This site on a phage BppU N-terminal domain-containing protein sets an awkward chemical problem. Acidic side chains, which are costly to pull out of water, lie right beside exposed nonpolar ones, so a binder has to cover the greasy patches without leaving buried charges unpaired. The binder here was an antibody Fv, with each chain numbered sequentially.

Target sequence: MSLNFSHIKADTFDQVNFELKINDVAKNLTGAIIRMQLRTNADNVTPALSLTSVGSAGITITSPTAGLFRINTQIIDIPVYDYEYDIEIKFADNTVKTYVQGIFSITQEITR

Starting design: VH: QVQLQQSGAEVMKPGASVKISCKGTGYTFTYFNIEWVKQRPGHGLERIGEINPKTGVANYNEKFRGKATFTADKSSKTAYMQLSSLTSEDSAVYYCARAGHYFGPMGYWGQGTSVTVSS VL: DVLMTQTPLSLPVSLGDQASISCRSSQSLENRFGINKLEWYLQKPGQSPKLLIYKASNRASGVPDRFSGSGSGTDFTLKISRVEAEDLGVYYCFQTNHKTATFGGGTKLEIK

Co-folded model of the target and the binder:
Amino acid sequence: MSLNFSHIKADTFDQVNFELKINDVAKNLTGAIIRMQLRTNADNVTPALSLTSVGSAGITITSPTAGLFRINTQIIDIPVYDYEYDIEIKFADNTVKTYVQGIFSITQEITR
Amino acid sequence: QVQLQQSGAEVMKPGASVKISCKGTGYTFTYFNIEWVKQRPGHGLERIGEINPKTGVANYNEKFRGKATFTADKSSKTAYMQLSSLTSEDSAVYYCARAGHYFGPMGYWGQGTSVTVSS
Amino acid sequence: DVLMTQTPLSLPVSLGDQASISCRSSQSLENRFGINKLEWYLQKPGQSPKLLIYKASNRASGVPDRFSGSGSGTDFTLKISRVEAEDLGVYYCFQTNHKTATFGGGTKLEIK
């Protein structure tokens, strides 16, 4: 799934809810770890933003058996740029899949 | 009127360290990464790395790890690059550039700082 | 590491000519989003580099439309439809798809 975001720097990013289904059947997220990273280029050893479901640090699995998770409401205050991102899920059986990816654009506010 | 103003030319001895400054005006300094680029005569351009001036987090080209160190001072709107253990191979013009999406990754450049390492 | 090869090394022209500059990479510069992570810069004599093109074909703000970028994968071209005196200098391609981000060796555009 390709999904692009546009967000004004230092504004509150409203939560985004996801439901993961395969052939209308919820994918079980019990024991899964979900990660999302934003990067500018291939030289970035450290991502500009790193979110994880571990400790609900920017991502929360809201109902694992229903395949429900979210990117949490949070302030996103990284530099202005068009970042590349993905959302990776590591399942309990150690299968790793990327389900969501795209461009995450951080823009500067016009009102100052 | 985005401007990046760099410090003046430096003549240095081998083994010394030098610190180059890059002051950003005409924009919100903490909103954009500062990138650094080296130009040796006959060797073209090399990207050194970048710094987030709000957090101080830096990313370096592996060739320059241990050679270059980035810092930034939010209050003076100035980014710095320190080069350590200078050799003749460090003689170059060094540029800072502002990263940003609308004007491209390195859309605004400083005027350059010449560093000459001589015995 | 990615090898970036520019040809020609020197391109003598008359004012008003069309000019064409090639950049080839040892690995594809197209990322998984279909974006070619290739930029073009001009350095005029005695000046800092100036961004012309990003994402292989997008002109940066303020760049005249006589400049155009094309290509994909490993093979990219910068064209100048009618060379003006202000276009003289050294042209560099730059890739950010692979670690380590790499400039090409440069192409000098000069008067015959």
């Amino acid at each position: 799934m390709s999904l692009n975001f546009s967000h004004i720097k230092a504004d509150t990013f409203d939560q985004v809810n996801f439901e993961l289904k395969i052939n209308d059947v919820a994918k079980n997220l019990t024991g899964a770890i979900i990660r999302m990273q934003l990067r500018t280029n291939a030289d970035n050893v450290t991502p500009a933003l790193s979110l994880t479901s571990v400790g609900s640090a920017g991502i929360t699995i809201t109902s694992p058996t229903a395949g429900l998770f979210r990117i949490n409401t949070q302030i996103i205050d990284i530099p202005v740029y068009d970042y590349e991102y993905d959302i990776e899920i590591k399942f309990a059986d150690n299968t790793v899949k990327t389900y969501v990816q795209g461009i995450f654009s951080i823009t500067q506010e016009i009102t100052r | 009127q985005v401007q990046l103003q760099q410090s003046g030319a430096e003549v240095m001895k081998p083994g010394a360290s030098v610190k180059i400054s890059c002051k950003g005006t005409g924009y919100t300094f903490t909103y954009f990464n500062i990138e650094w680029v080296k130009q040796r005569p006959g060797h073209g351009l090399e990207r050194i790395g970048e710094i987030n001036p709000k957090t101080g987090v830096a990313n370096y080209n592996e060739k320059f790890r241990g050679k270059a160190t980035f810092t930034a001072d939010k209050s003076s709107k100035t980014a710095y690059m320190q080069l350590s253990s200078l050799t003749s191979e460090d003689s170059a013009v060094y540029y800072c550039a502002r990263a940003g999406h609308y004007f491209g990754p390195m859309g605004y450049w400083g005027q350059g700082t010449s560093v000459t390492v001589s015995s | 590491d990615v090898l970036m090869t520019q040809t020609p090394l020197s391109l003598p022209v008359s004012l008003g000519d069309q000019a064409s500059i090639s950049c080839r990479s040892s690995q594809s510069l197209e990322n998984r989003f279909g974006i070619n992570k290739l930029e073009w810069y001009l350095q005029k004599p005695g000046q800092s580099p100036k961004l012309l093109i990003y994402k292989a074909s997008n002109r940066a703000s303020g760049v005249p439309d006589r400049f155009s970028g094309s290509g994909s994968g490993t093979d990219f071209t910068l064209k100048i439809s009618r060379v003006e005196a202000e276009d003289l200098g050294v042209y560099y391609c730059f890739q950010t798809n692979h670690k380590t981000a790499t400039f090409g060796g440069g192409t000098k555009l000069e008067i015959k």

Every structure and outcome below came from a computed prediction of the interface, and none was measured.

## Round 1: Three light-chain contacts

With light Phe33Thr + Lys37Ser + Lys55Arg, predicted binding fell sharply. In the starting design, light Phe33 in CDR-L1 lay against target Glu84, Gln101, Gly102 and Ile103, while light Lys37 and Lys55 formed salt bridges with target Glu84 and Asp82, respectively. The variant could not be placed reliably. Losing a ring and a positive charge is a plausible cause, but no single substitution can be blamed.

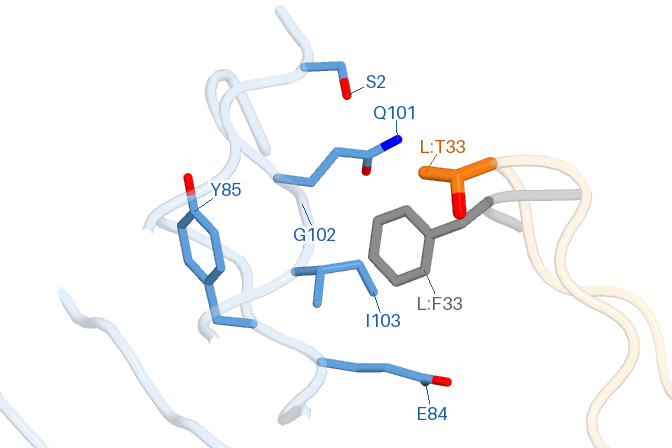
Light Phe33Thr laid onto the earlier pose near target Glu84 and Ile103, with the old side chain gray, the new one orange and target residues blue. Only one of the repeated predictions is pictured each time, with dashes for its possible hydrogen bonds; some don't hold up in repeat predictions, and the text doesn't count them.

## Round 2: Tryptophan in CDR-H2

The heavy Asn59Trp form was predicted to perform worse than the running best. The asparagine had rested on target Asn44 and hydrogen-bonded to the backbone of target Val45 and Thr46. No dependable pose emerged for tryptophan, whose bulky ring probably could not reproduce the small amide's fit against this loop.

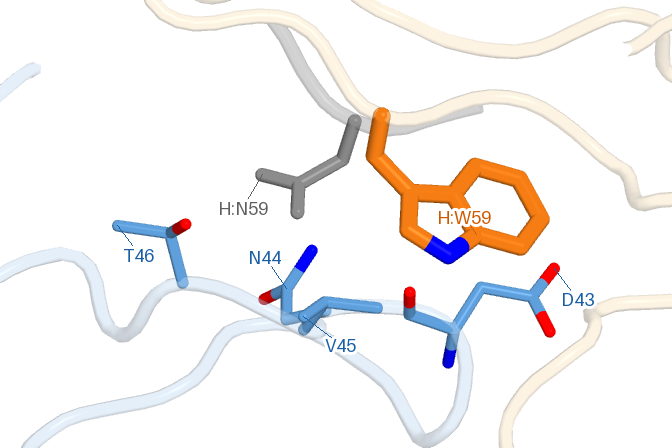
Heavy Asn59Trp laid onto the earlier pose, beside target Asn44, Val45 and Thr46.

## Round 3: Tyrosine in CDR-L1

With light Arg32Tyr, the binder was expected to grip the target less well. The arginine had leaned on target Asp86 and formed a salt bridge with it. The variant's placement was uncertain, but a neutral tyrosine cannot supply that charge pairing, which likely explains the drop.

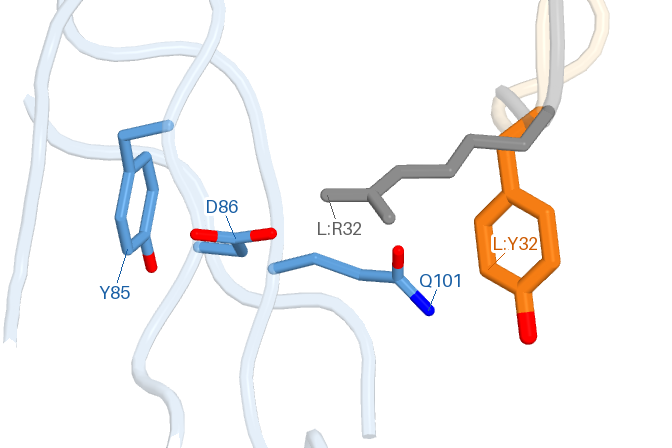
Light Arg32Tyr with target Tyr85, Asp86 and Gln101.

## Round 4: Changes in three loops

The modelled grip of the heavy Tyr31Asn + heavy Gly100Pro + light Asn97Thr variant loosened greatly. Heavy Tyr31 in CDR-H1 had touched target Lys9, Val80, Gln108 and Glu109, with a hydrogen bond to Glu109 and a backbone-to-backbone one to Val80. Heavy Gly100 had only grazed target Val80 and Tyr81, as light Asn97 had target Ala42. The variant had no trustworthy pose. The missing ring is one suspect, though proline could also have distorted CDR-H3.

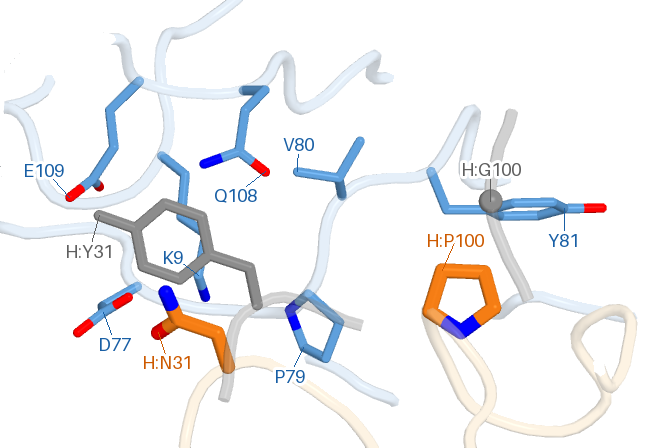
Heavy Tyr31Asn + Gly100Pro among target Lys9, Val80, Tyr81, Gln108 and Glu109.

## Round 5: A hydroxyl in CDR-H1

When heavy Phe32Tyr was applied, predicted binding stayed flat. Either ring sat against target Val80, and the added hydroxyl found no steady partner. The starting design remained the running best.

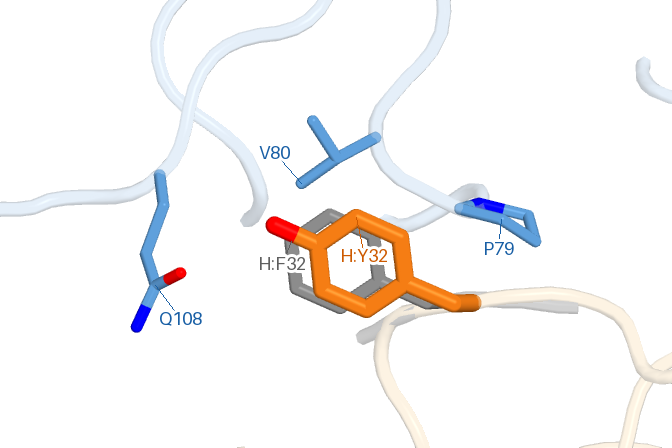
Heavy Phe32Tyr beside target Pro79, Val80 and Gln108.

## Round 6: Aspartate, methionine and tyrosine

The heavy Pro105Asp + light Phe33Met + light Asn97Tyr form was computed to be on a par with the running best. Heavy Asp105 touched and hydrogen-bonded to target Tyr81, where proline had made no lasting contact, and light Tyr97 settled onto target Ala42. Light Met33 kept target Gly102 and Ile103 but let go of Glu84 and Gln101. Gains and losses may have cancelled, and the set was not kept.

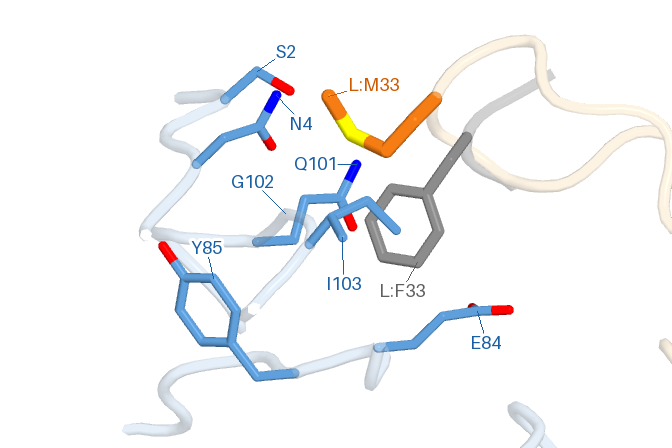
Light Phe33Met with target Glu84, Gln101, Gly102 and Ile103.

## Round 7: Isoleucine in CDR-H1

With heavy Tyr31Ile, the binder's predicted hold weakened. This time the tyrosine was replaced alone, and again no pose could be trusted. Isoleucine is nonpolar but shorter and has no hydroxyl, so the tyrosine's reach toward target Lys9, Gln108 and Glu109, and its hydrogen bond to the last, probably mattered.

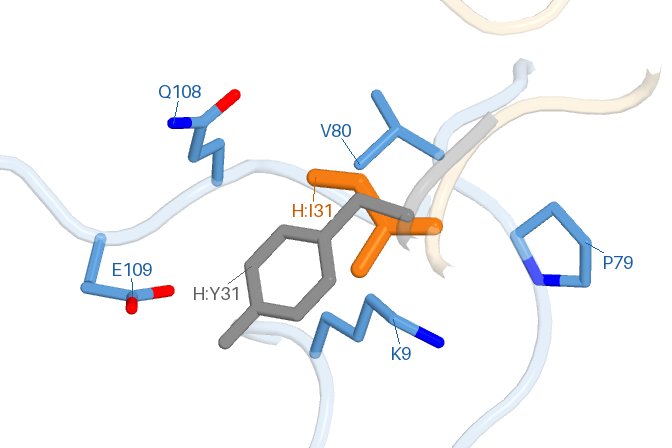
Heavy Tyr31Ile laid onto the earlier pose near target Lys9, Val80, Gln108 and Glu109.

## Round 8: CDR-H1 and CDR-H3 together

The computed grip of the heavy Phe32Tyr + His101Asp + Pro105Arg variant tightened, making it the new running best. Heavy Tyr32 stayed on target Val80 and now hydrogen-bonded to target Gln108. Heavy Asp101 gave up the histidine's contacts with target Tyr81 and Asp82, while heavy Arg105 lay against that tyrosine and hydrogen-bonded to it. The unchanged heavy Phe103 also came to rest on target Val80 and Tyr81.

This suggests that CDR-H3 rearranged to cover the nonpolar patch. Heavy Phe32Tyr alone had been neutral, so the gain apparently needed at least one of its companions.

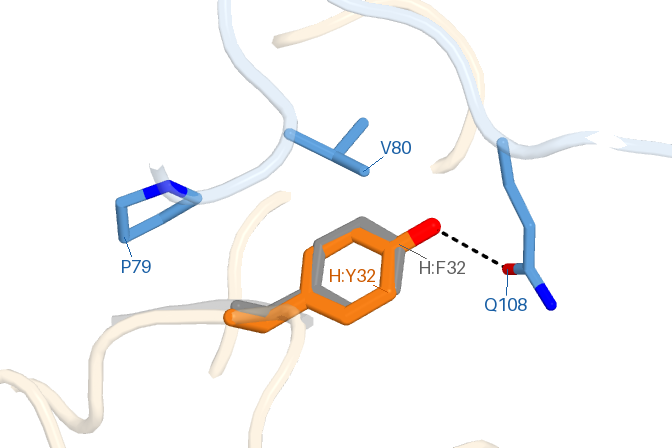
Heavy Phe32Tyr with target Pro79, Val80 and Gln108.

## Round 9: Tyrosine in CDR-L3

Applying light His98Tyr left expected binding about level, and it was not carried forward. Histidine had brushed target Asp43, and tyrosine only skimmed target Asn41 and Asp43. Neither ring seemed engaged enough to make a difference.

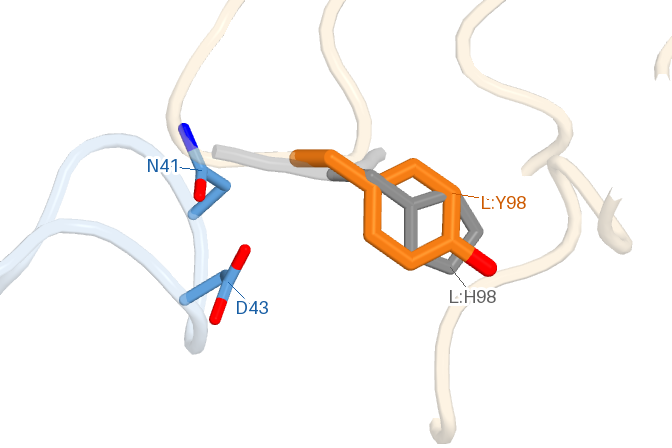
Light His98Tyr near target Asn41 and Asp43.

## Round 10: A longer amide

The light Asn31Gln form fared worse than the running best in the prediction. This CDR-L1 asparagine had hydrogen-bonded to target Glu84. Glutamine carries the same amide one carbon farther out, which may have spoiled the geometry, although the variant's pose was too uncertain to show it.

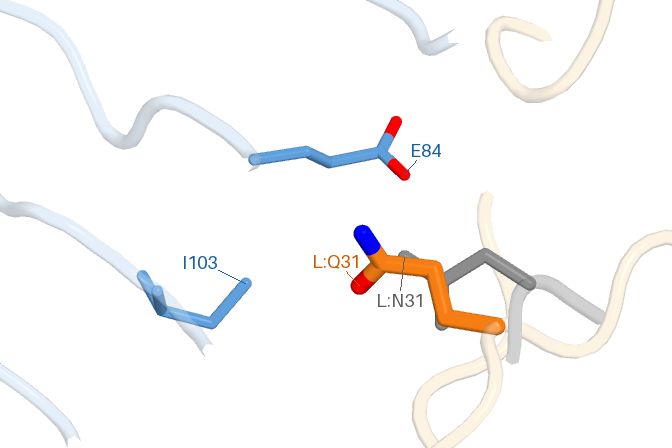
Light Asn31Gln with target Glu84 and Ile103.

## Round 11: Leucine in CDR-H1

With heavy Tyr32Leu, the binder was modelled to grip about as well as before. Leucine met target Pro79 instead of Val80 and Gln108, and the pose shifted. Heavy Tyr31 also moved to target Pro79, leaving Lys9 and Val80, while heavy Asn52 and Val57 picked up target Thr46 and Val45, respectively. The new contacts perhaps offset the lost ones, and the running best kept its tyrosine.

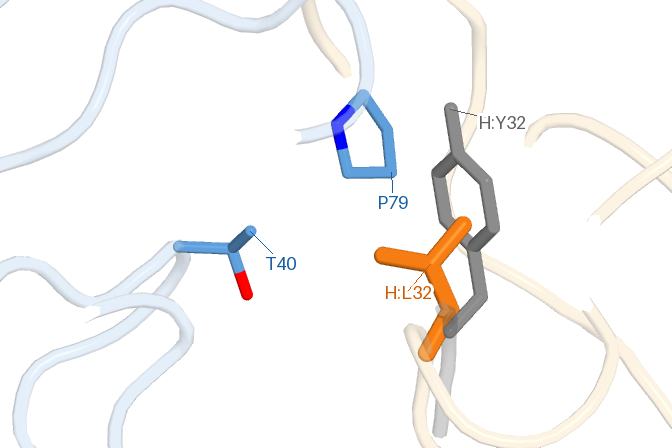
Heavy Tyr32Leu near target Thr40 and Pro79, with the old binder laid onto the new pose.

## Round 12: Leucine at heavy 99

The predicted grip of the heavy Ala99Leu variant tightened, and it became the running best. Alanine, near the start of CDR-H3, had reached only target Tyr81, whereas leucine covered target Val80 as well. Heavy Tyr31 stopped packing against that valine, and heavy Lys54 gained packing against target Asp77. The larger nonpolar side chain likely filled space that alanine had left open.

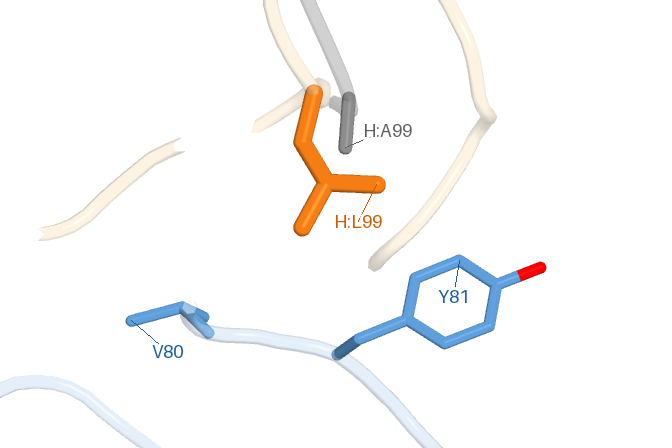
Heavy Ala99Leu beside target Val80 and Tyr81.

## Round 13: Tyrosine at heavy 99

When heavy Leu99Tyr was applied, computed binding went down, so leucine stayed. Tyrosine retained the contacts with target Val80 and Tyr81 and added a hydrogen bond to target Asp82. However, heavy Phe103 came off the patch, and light Lys55 lost its salt bridge to that same aspartate. The ring seems to have crowded out neighbours worth more than its new bond.

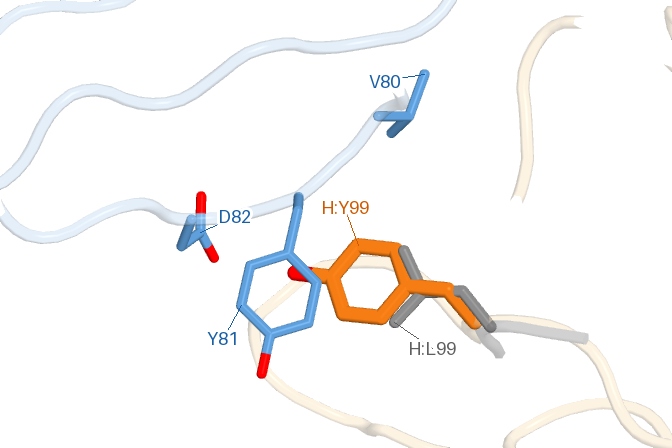
Heavy Leu99Tyr beside target Val80, Tyr81 and Asp82.

## Round 14: Leucine at heavy 106

The heavy Met106Leu form was predicted to outperform the running best and took its place. Neither side chain made a consistent contact with the target, so the contacts do not explain the gain. A less flexible residue might have steadied the base of CDR-H3.

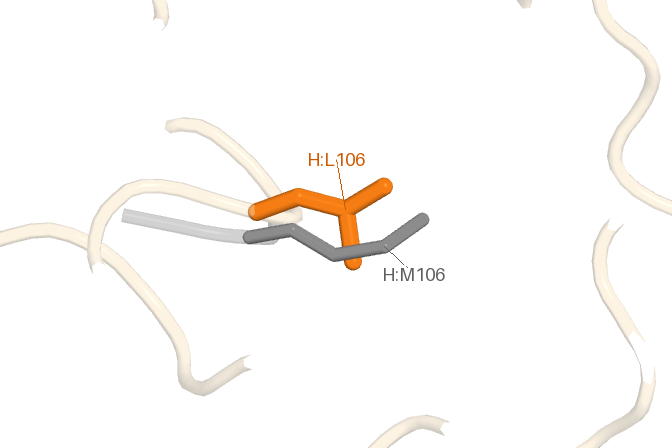
Heavy Met106Leu, with no target residue close enough to be drawn.

## Round 15: An aspartate and two leucines

With heavy Asn33Asp + heavy Phe103Leu + light Phe33Leu, the binder's expected grip was far weaker. Heavy Asp33 lost the asparagine's contact with target Pro79. Heavy Leu103 scarcely reached target Tyr81, where phenylalanine had spanned Val80 to Asp82, and light Leu33 lost target Ile103. The binder shifted, breaking hydrogen bonds from heavy Thr28 to target Gln108 and from heavy Tyr31 to target Val80. Smaller side chains and added negative charge near an acidic surface could both have contributed.

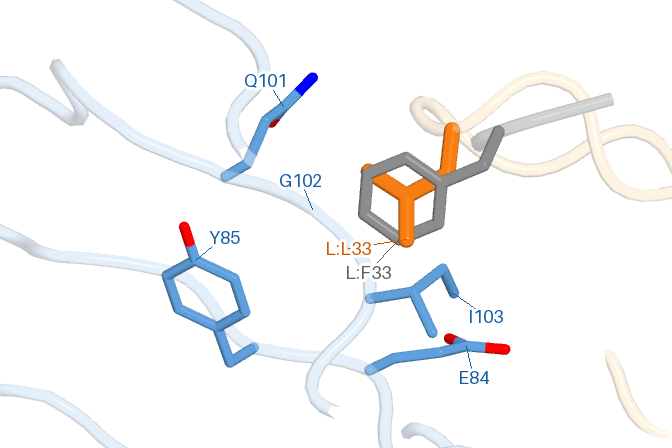
Light Phe33Leu with target Glu84, Gln101, Gly102 and Ile103.

## Round 16: Two aspartates and a tyrosine

The modelled grip of the heavy Tyr31Asp + heavy Asn33Asp + light Phe33Tyr variant loosened. Light Tyr33 kept the phenylalanine's contacts and added a hydrogen bond to the backbone of target Tyr85. But heavy Asp31 traded the tyrosine's network for target Pro79, which heavy Asp33 left for a glancing touch on target Val45. In the shifted pose, heavy Thr28 and Tyr32 both lost their bonds to target Gln108. Disruption of CDR-H1 probably outweighed any light-chain benefit, though these substitutions were not tested separately.

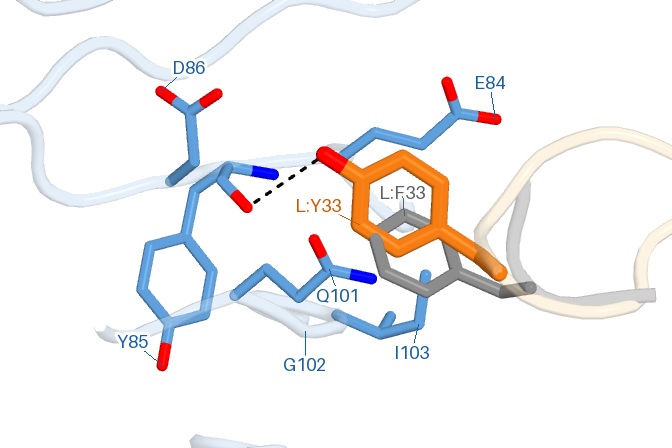
Light Phe33Tyr with target Glu84, Tyr85, Gln101 and Ile103.

## What the predictions favor

The best design overall came from round 14 and carried heavy Phe32Tyr + Ala99Leu + His101Asp + Pro105Arg + Met106Leu, with the light chain unchanged. It was predicted to bind far better than the start, with moderate confidence in its interface.

Final design: VH: QVQLQQSGAEVMKPGASVKISCKGTGYTFTYYNIEWVKQRPGHGLERIGEINPKTGVANYNEKFRGKATFTADKSSKTAYMQLSSLTSEDSAVYYCARLGDYFGRLGYWGQGTSVTVSS VL: DVLMTQTPLSLPVSLGDQASISCRSSQSLENRFGINKLEWYLQKPGQSPKLLIYKASNRASGVPDRFSGSGSGTDFTLKISRVEAEDLGVYYCFQTNHKTATFGGGTKLEIK

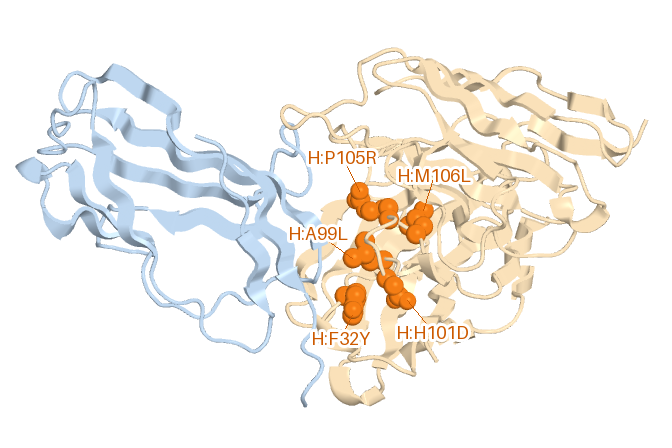
The final complex, with the target pale blue, the binder pale orange and side chains that differ from the start as orange spheres.

The predictions favor fitted nonpolar cover over target Val80 and Tyr81, supplied by heavy Leu99 and Phe103, with heavy Arg105 alongside. At heavy 99, leucine did better than either alanine or tyrosine. They also favor tyrosine at heavy 31, reaching target Lys9, Gln108 and Glu109, and leucine away from the interface at heavy 106. Heavy 32 and light 98 were more forgiving.

For the target's acids, the modelled interface relies on positive or polar partners: light Arg32 for Asp86, light Asn31 and Lys37 for Glu84, light Lys55 for Asp82, and heavy Lys54 for Asp77. Light Phe33 covers target Gln101 to Ile103, although its contribution was never isolated.

The predictions argue against removing the charge at light 32, lengthening the amide at light 31, or putting a bulky ring at heavy 59 or 99. More tentatively, since these changes came only in combinations, they discourage adding acids to CDR-H1 or shrinking heavy Phe103.